The starting design is a 64-residue minibinder with three helices, set against a largely helical face of a BLUF domain-containing protein from Brevundimonas. Everything said here about structure and binding is computed, and none of it is measured.

Target: MPAHPSSHDIEDTDMAEQIQQLAFRSEAATASESLSGLLDILSGAQRRNREADLTGAIAVSGARYFQVLEGDEDAIQTTLARIEADPRHQNVEVVARRPVTHRSFGAWSLASPTMLPSLKLQIDLAISACDEDCDYAISLLRSVVMNQHLNGRLLAA

Starting design: NESDFFGLSAEERAAYAEEIREELQRIYDSATDEERRRDTADLLDRARAAKTPEEILSLFFPNN

Co-folded model of the target and the binder:
Amino acid sequence: MPAHPSSHDIEDTDMAEQIQQLAFRSEAATASESLSGLLDILSGAQRRNREADLTGAIAVSGARYFQVLEGDEDAIQTTLARIEADPRHQNVEVVARRPVTHRSFGAWSLASPTMLPSLKLQIDLAISACDEDCDYAISLLRSVVMNQHLNGRLLAA
Amino acid sequence: NESDFFGLSAEERAAYAEEIREELQRIYDSATDEERRRDTADLLDRARAAKTPEEILSLFFPNN
């Protein structure tokens, strides 16, 4: 029996292709302040993610990074390869790579909560939990991102 | 002090915004790669155009 799953109408099934969610942790290759390391990563990553229709967020605590990226499978693979080759990262480890039906961070090319006292515990928990309970870690990161984003917009008004 | 659950105090926001500008300037000045220099310049330009410290925080939540 010939397989026809790839012969589905491309309008719905191909355009409803799974969004891939990649979660990974890594470490800064050199000791640096968390803000310095974060800004260095953001320089370029936000633009490249936007150009590739990737969305996501990053948590930074000391030299530890936890990042979630969402989008097309090929864009995810290309970006992961770039990160693995980037001398600024080391010990890159994928903790989850799976299809999802919705983006958790769809409003942002790369949301980056800062390490402020009010958010530090949640950021540290997200980074610490990522290996054993990635869903929980992503949920914590999303809560931190939404909290800082909302507070920032309210204070800017 | 109103910074604990709703974000930074006004003083903390101003200090953090200044730190962000200074660090972006250092990254820009030290960049040897043209692509990285250009990408840092974009962030630095947005940080300089910000009229309040709060607008600098938007650098961390870029629209897709």

The binder's first helix lies across target L35 and L39. Its second brings E35 and D39 to target R47 and R48, and R36 to target D40. Near its C-terminus, F60 pairs backbones with target S112, while F61 rests among target W108, A111, V145 and Q148. Each new design is compared with the baseline, the best so far, and every replacement is in the binder.

## Three nonpolar replacements

What happens with I27L in helix 1, T40V in helix 2 and F61M in the tail?

Result: Predicted binding is improved, and this design becomes the baseline. L27 keeps isoleucine's contacts with target L39 and D40, and V40, like threonine, only grazes target S43. M61 retains phenylalanine's partners and adds target H149. A flexible methionine may fit this site better than a ring, though the credit belongs to the set.

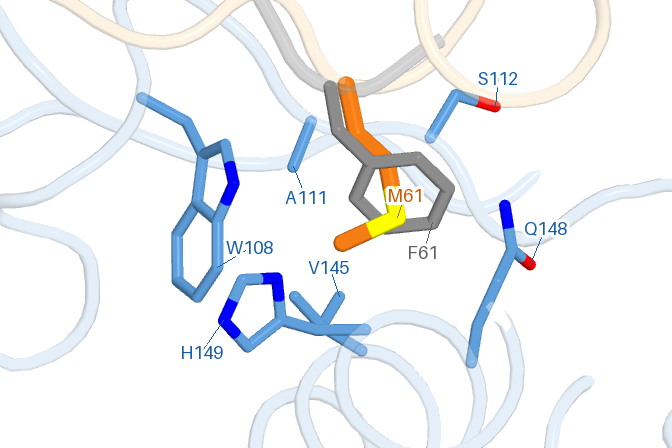
F61M, with the old side chain gray, the new one orange and target residues blue, including W108, A111, V145, Q148 and H149. Throughout, dashed lines are the polar contacts of just the one model drawn; the description keeps to bonds found in a majority of the models.

## Positions 16 and 62

How do Y16H in helix 1 and P62Y in the tail fare together?

Result: The modelled interaction gets much weaker. Position 16 has only glancing contacts either way. P62 lay against target Q46, whereas Y62 just brushes target W108, and binder L59 loses its backbone hydrogen bond to Q46. Proline's rigidity may help position this stretch.

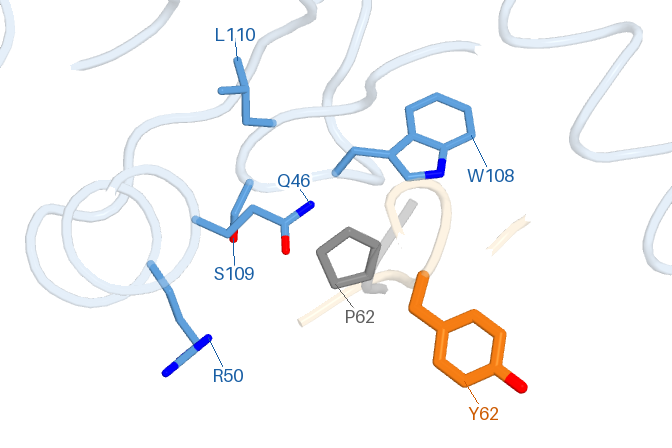
P62Y with target Q46, R50 and W108.

## A longer acid

Does D42E, in helix 2, make a difference?

Result: Predicted binding is essentially unchanged, and the baseline stays. Neither acid has a lasting contact with the target, so an extra methylene with the same charge plausibly matters little.

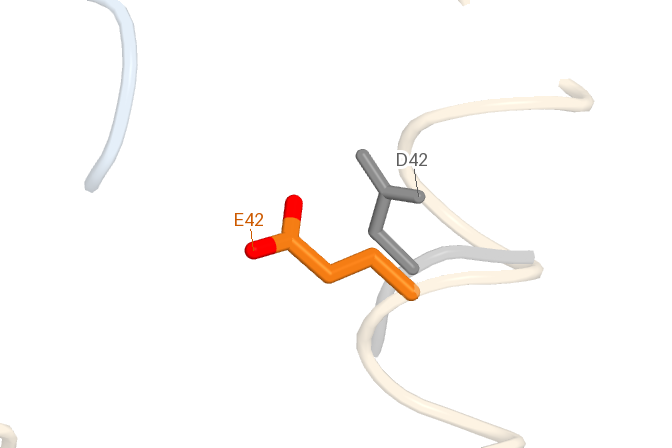
D42E, with no target residue near enough to show.

## A ring in helix 1

What does L27F do on its own?

Result: It is predicted to destabilize the complex greatly. Phenylalanine meets target L39 and D40 just as leucine does, but the hydrogen bond from binder L59 to target Q46 disappears. The bulkier ring may disturb how the binder sits.

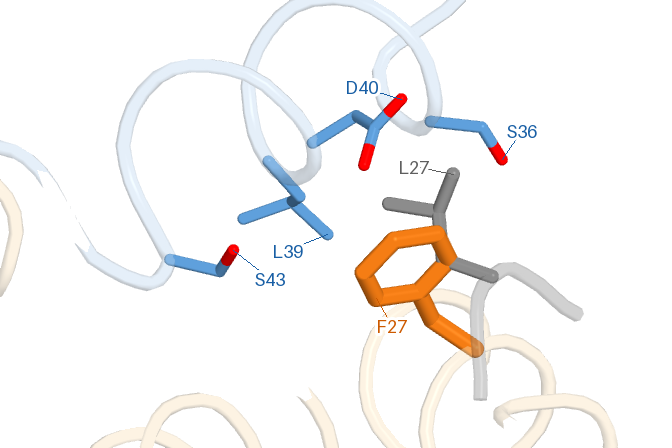
L27F with target S36, L39, D40 and S43.

## Positions 27 and 59

What about L27P in helix 1 with L59Y in helix 3?

Result: Predicted binding is sharply reduced. The leucines contacted target L39, D40 and Q46, but the new design cannot be placed reliably, so its contacts are unknown. Proline lacks a backbone NH and could disrupt the helix, although the tyrosine may also contribute.

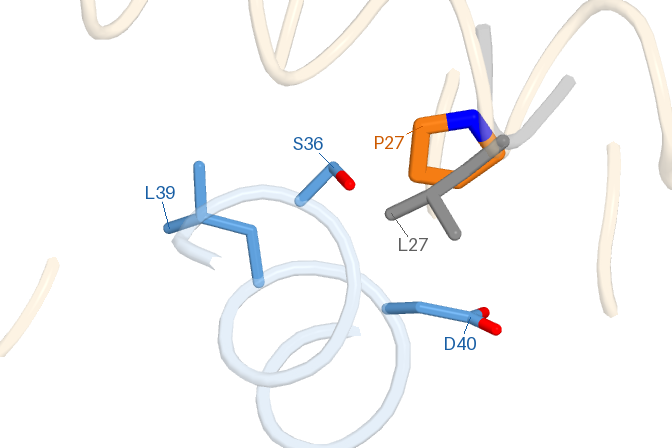
L27P with target S36, L39 and D40.

## Both ends of the chain

Do E2D and N63P, in the terminal loops, matter?

Result: The modelled interaction gets stronger, and both enter the baseline. Neither acid at position 2 holds a target contact here. N63 skimmed target A107 and W108, and P63 skims only A107. The contacts do not explain the gain, though a second proline might stiffen the tail.

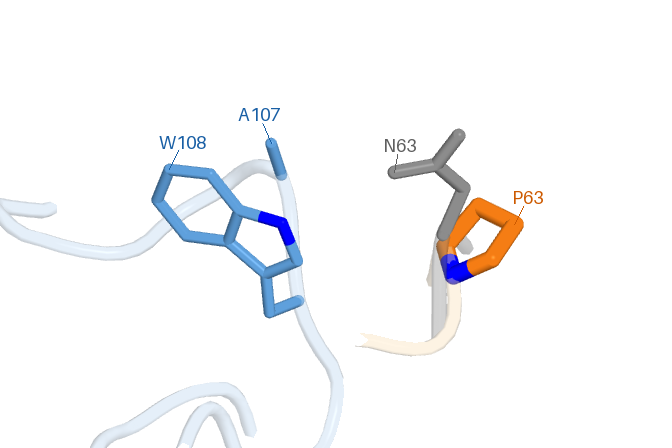
N63P with target A107 and W108.

## Positions 27 and 35

How does the binder respond to L27Y with E35D in helix 2?

Result: The pair is predicted to destabilize the complex severely. Y27 keeps target L39 and D40, adds S36 and hydrogen-bonds to D40. The shorter D35, however, loses glutamate's salt bridge to target R47. Both lost reach and a bulky ring are plausible causes, and an added hydrogen bond is evidently no guarantee.

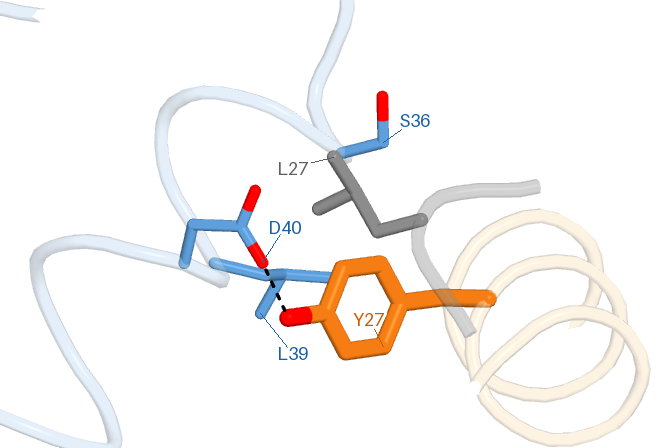
L27Y with target S36, L39 and D40.

## A ring near the N-terminus

What follows from S3Y alone?

Result: Predicted binding is improved, and Y3 joins the baseline. Serine had no settled partner, whereas tyrosine lies against target S118 and L119. Nearby, binder D4 gains a hydrogen bond to target N151, and binder F6 reaches target G152 while leaving L116. The ring's broad surface probably helps anchor this loop.

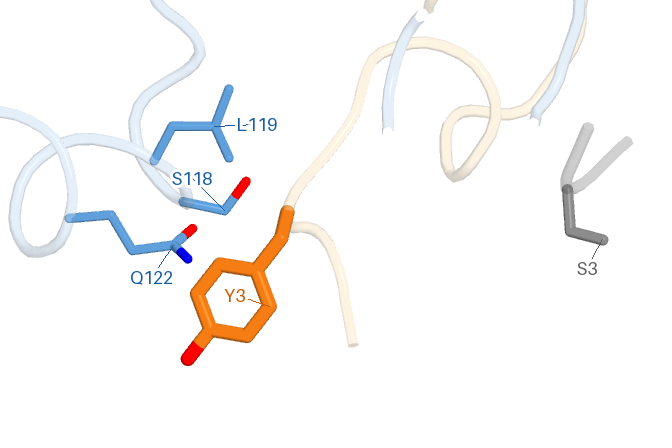
S3Y with target S118, L119 and Q122, the old binder overlaid on the new pose.

## Positions 6 and 36

What is the effect of F6Q in the N-terminal loop with R36A in helix 2?

Result: The modelled interaction gets far weaker. Q6 trades phenylalanine's packing on target N151 and G152 for hydrogen bonds to target S118 and N147. A36 gives up the salt bridge to target D40. Arginine's proximity to the like-charged target R88 also goes, but the apparent gains seem not to cover the losses.

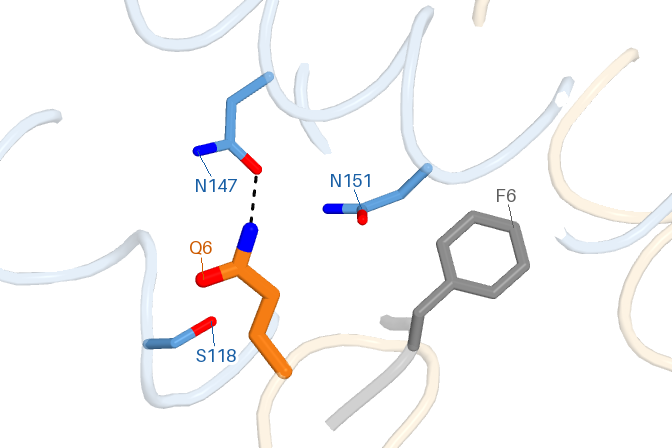
F6Q with target S118, N147 and N151.

## Positions 2 and 61

How does D2P fare alongside M61F?

Result: Predicted binding is greatly reduced. In the current baseline, D2 makes a backbone hydrogen bond to target S118, which P2 only grazes. F61 touches the same target residues as methionine, while binder D4 loses target N151. Proline may distort the loop, or the ring may fit less well.

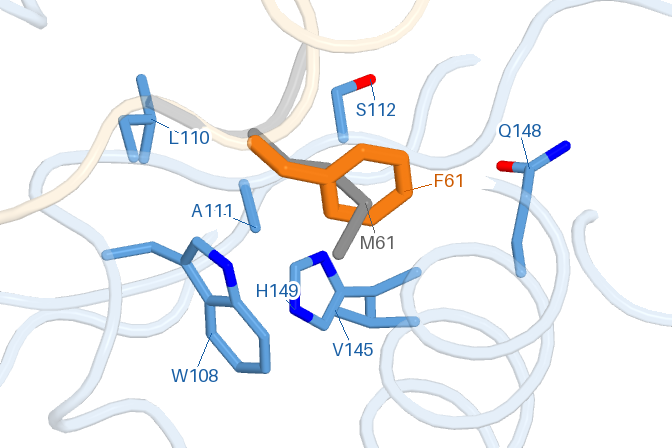
M61F with target W108, A111, V145, Q148 and H149.

## Two sites on helix 1

What happens when Y16L is combined with E23F?

Result: The combination is predicted to destabilize the complex. Baseline Y16 now lies against target T114 and L116 and hydrogen-bonds to the T114 backbone. Leucine has no hydroxyl and merely brushes target L35. F23 meets target S36 and L39 more fully than glutamate did, apparently without compensating.

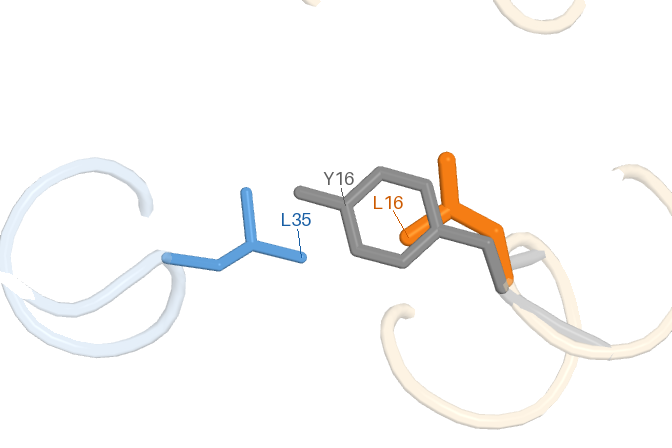
Y16L with target L35.

## A charge on helix 3

What does L57E do?

Result: The modelled interaction gets weaker. Leucine rests on target Q148, which glutamate scarcely reaches, and binder Y16 loses target L116. This suggests that nonpolar packing suits the spot better than a carboxylate, which is costly to bury.

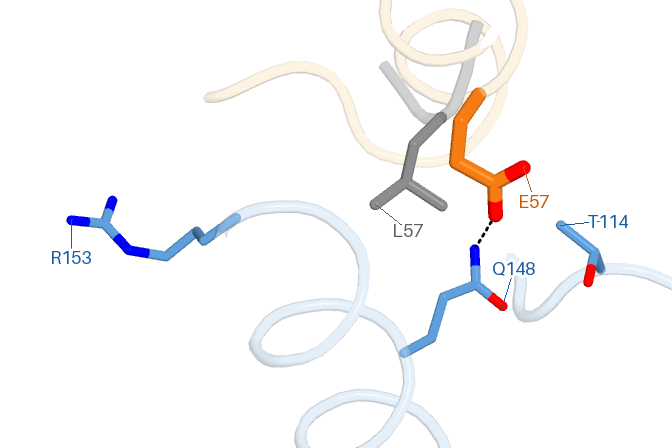
L57E with target T114, Q148 and R153.

## Neighbours in the tail

How do M61F and P62N behave together?

Result: Predicted binding is reduced. The binder shifts, and F61 leaves its packing on target W108, A111 and H149 for P113 and L116, keeping V145 and Q148 and forming a backbone hydrogen bond to W108. N62 exchanges proline's contact with target Q46 for a hydrogen bond to H149. Methionine and proline may together hold the tail in register.

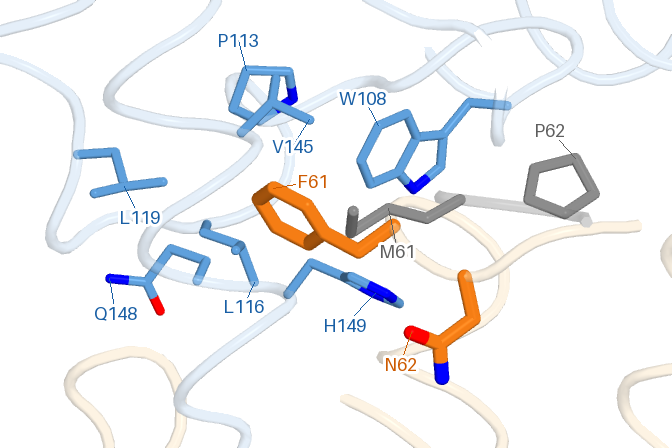
M61F and P62N with target W108, P113, L116, V145, Q148 and H149.

## The two tyrosines

What comes of Y3N with Y16F?

Result: The modelled interaction gets weaker. N3 abandons target S118 and L119. F16, lacking the hydroxyl, loses the hydrogen bond to target T114 and only skims L35 and T114. Either loss could be responsible.

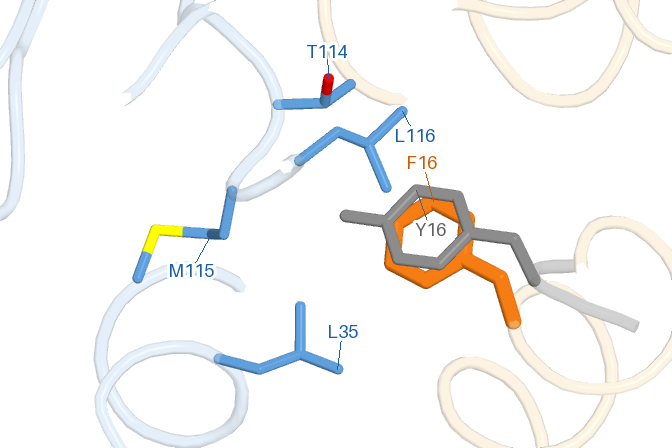
Y16F with target L35, T114, M115 and L116.

## The first residue

Does N1F affect the complex?

Result: It is predicted to destabilize it. Neither residue stays in contact with the target, yet binder D4 loses target N151, and binder F6 moves from target N151 and G152 to L116. The effect looks indirect, perhaps through rearrangement of the loop.

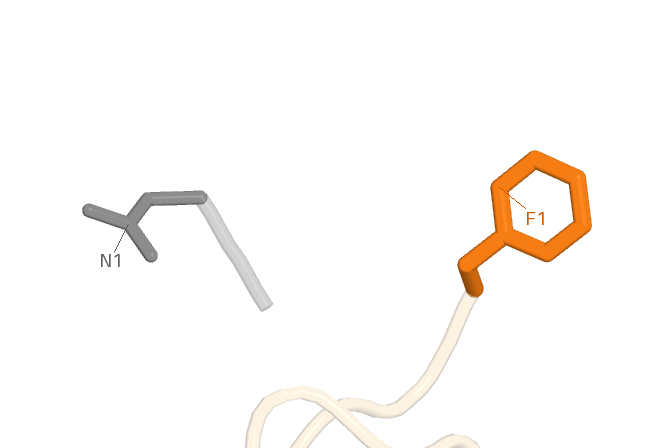
N1F, with no target residue within drawing range.

## Positions 6, 23 and 62

What do F6Y, E23D and P62R do as a set?

Result: Predicted binding falls steeply. Y6 leaves target N151 and G152 for L116, Q148 and L155, with a backbone hydrogen bond to S118. D23 rests on target S36, which glutamate only grazed. R62 loses target Q46, as does binder R46. Disturbance of both terminal loops may outweigh the new contacts.

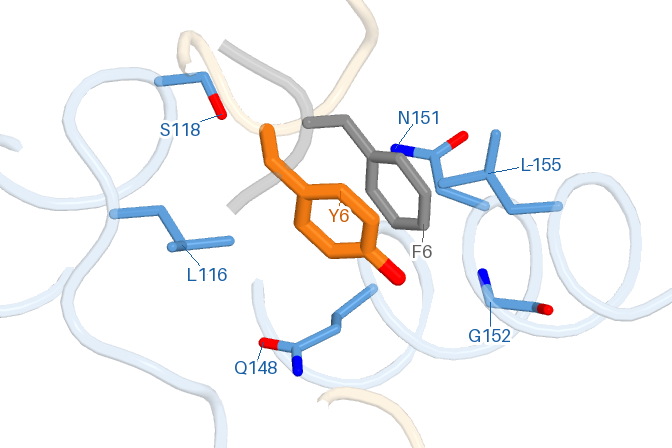
F6Y with target L116, S118, Q148, N151, G152 and L155.

## One replacement per helix

What is the outcome of I20L, D39N and L57V?

Result: The modelled interaction gets much weaker. The binder changes position, and none of the three keeps a partner. I20 had met target L39, L57 target Q148, and D39 target S43, G44 and R47. Neutral asparagine cannot form the salt bridge to R47, one possible cause among three.

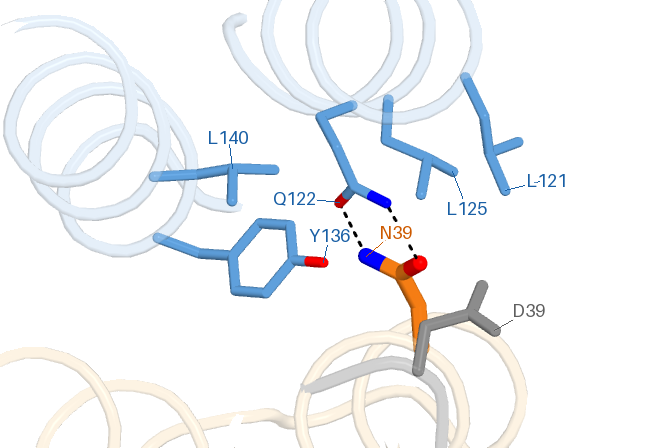
D39N with target L121, Q122, L125, Y136 and L140, the old binder overlaid on the new pose.

## Three polar replacements

How do F6S, R46N and L57R fare?

Result: They are predicted to destabilize the complex substantially. S6 loses target N151 and G152, N46 loses arginine's hydrogen bond to target Q46, and R57 only brushes target Q148, where leucine packed. The shorter side chains at 6 and 46 probably cannot reach, and a charge may again be unsuited to 57.

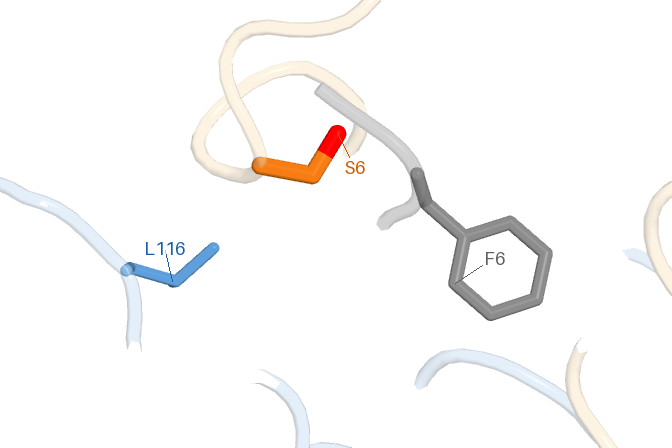
F6S with target L116.

## Positions 35 and 59

What happens with E35H and L59F?

Result: Predicted binding is greatly reduced. H35 loses the salt bridge to target R47. F59 retains the backbone hydrogen bond to target Q46, although binder R46 loses its own bond there. As with E35D, the missing bridge is a suspect, but neither replacement at 35 is tested alone.

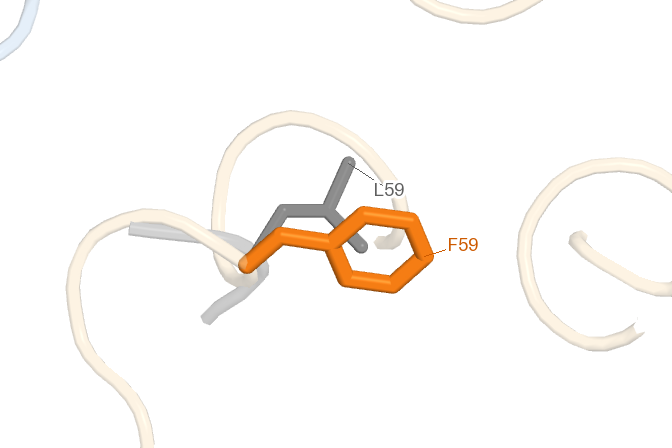
L59F, with no target residue close enough to appear.

## What the target asks of a binder

The best design overall is the baseline formed by S3Y, which also carries E2D, I27L, T40V, F61M and N63P. Its predicted binding is greatly improved over the start, and its interface is modelled with confidence.

Final design: NDYDFFGLSAEERAAYAEEIREELQRLYDSATDEERRRDVADLLDRARAAKTPEEILSLFMPPN

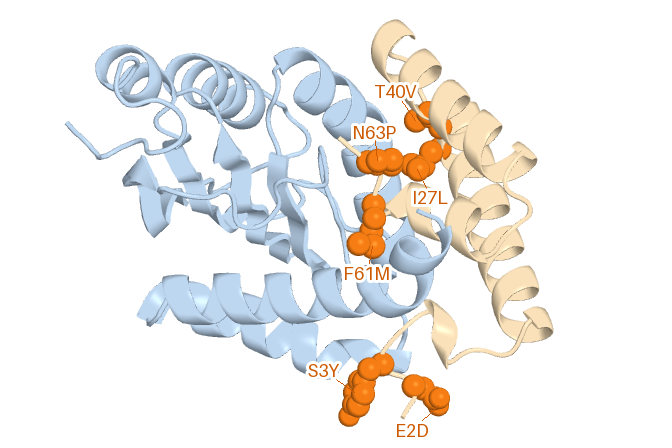
The whole final complex, with the target pale blue, the binder pale orange and side chains that differ from the start as orange spheres.

The predictions favor aliphatic side chains at binder positions 20, 24 and 27 over target L39, and leucine at 57 against target Q148. They favor keeping complementary charges on helix 2, with E35 and D39 facing target R47 and R36 facing target D40, along with binder R46 reaching target Q46.

Aromatic rings appear to suit particular places: Y3 on target S118 and L119, F6 on target N151 and G152, Y16 at target T114, and F60 beside target L35, L38 and S112. In the tail, the models prefer flexible M61 between target W108 and H149, followed by P62 on target Q46.

Single replacements argue most directly against phenylalanine at binder positions 1 and 27 and glutamate at 57. Combined replacements suggest also avoiding broken salt bridges, the loss of P62, and trading established packing for new hydrogen bonds.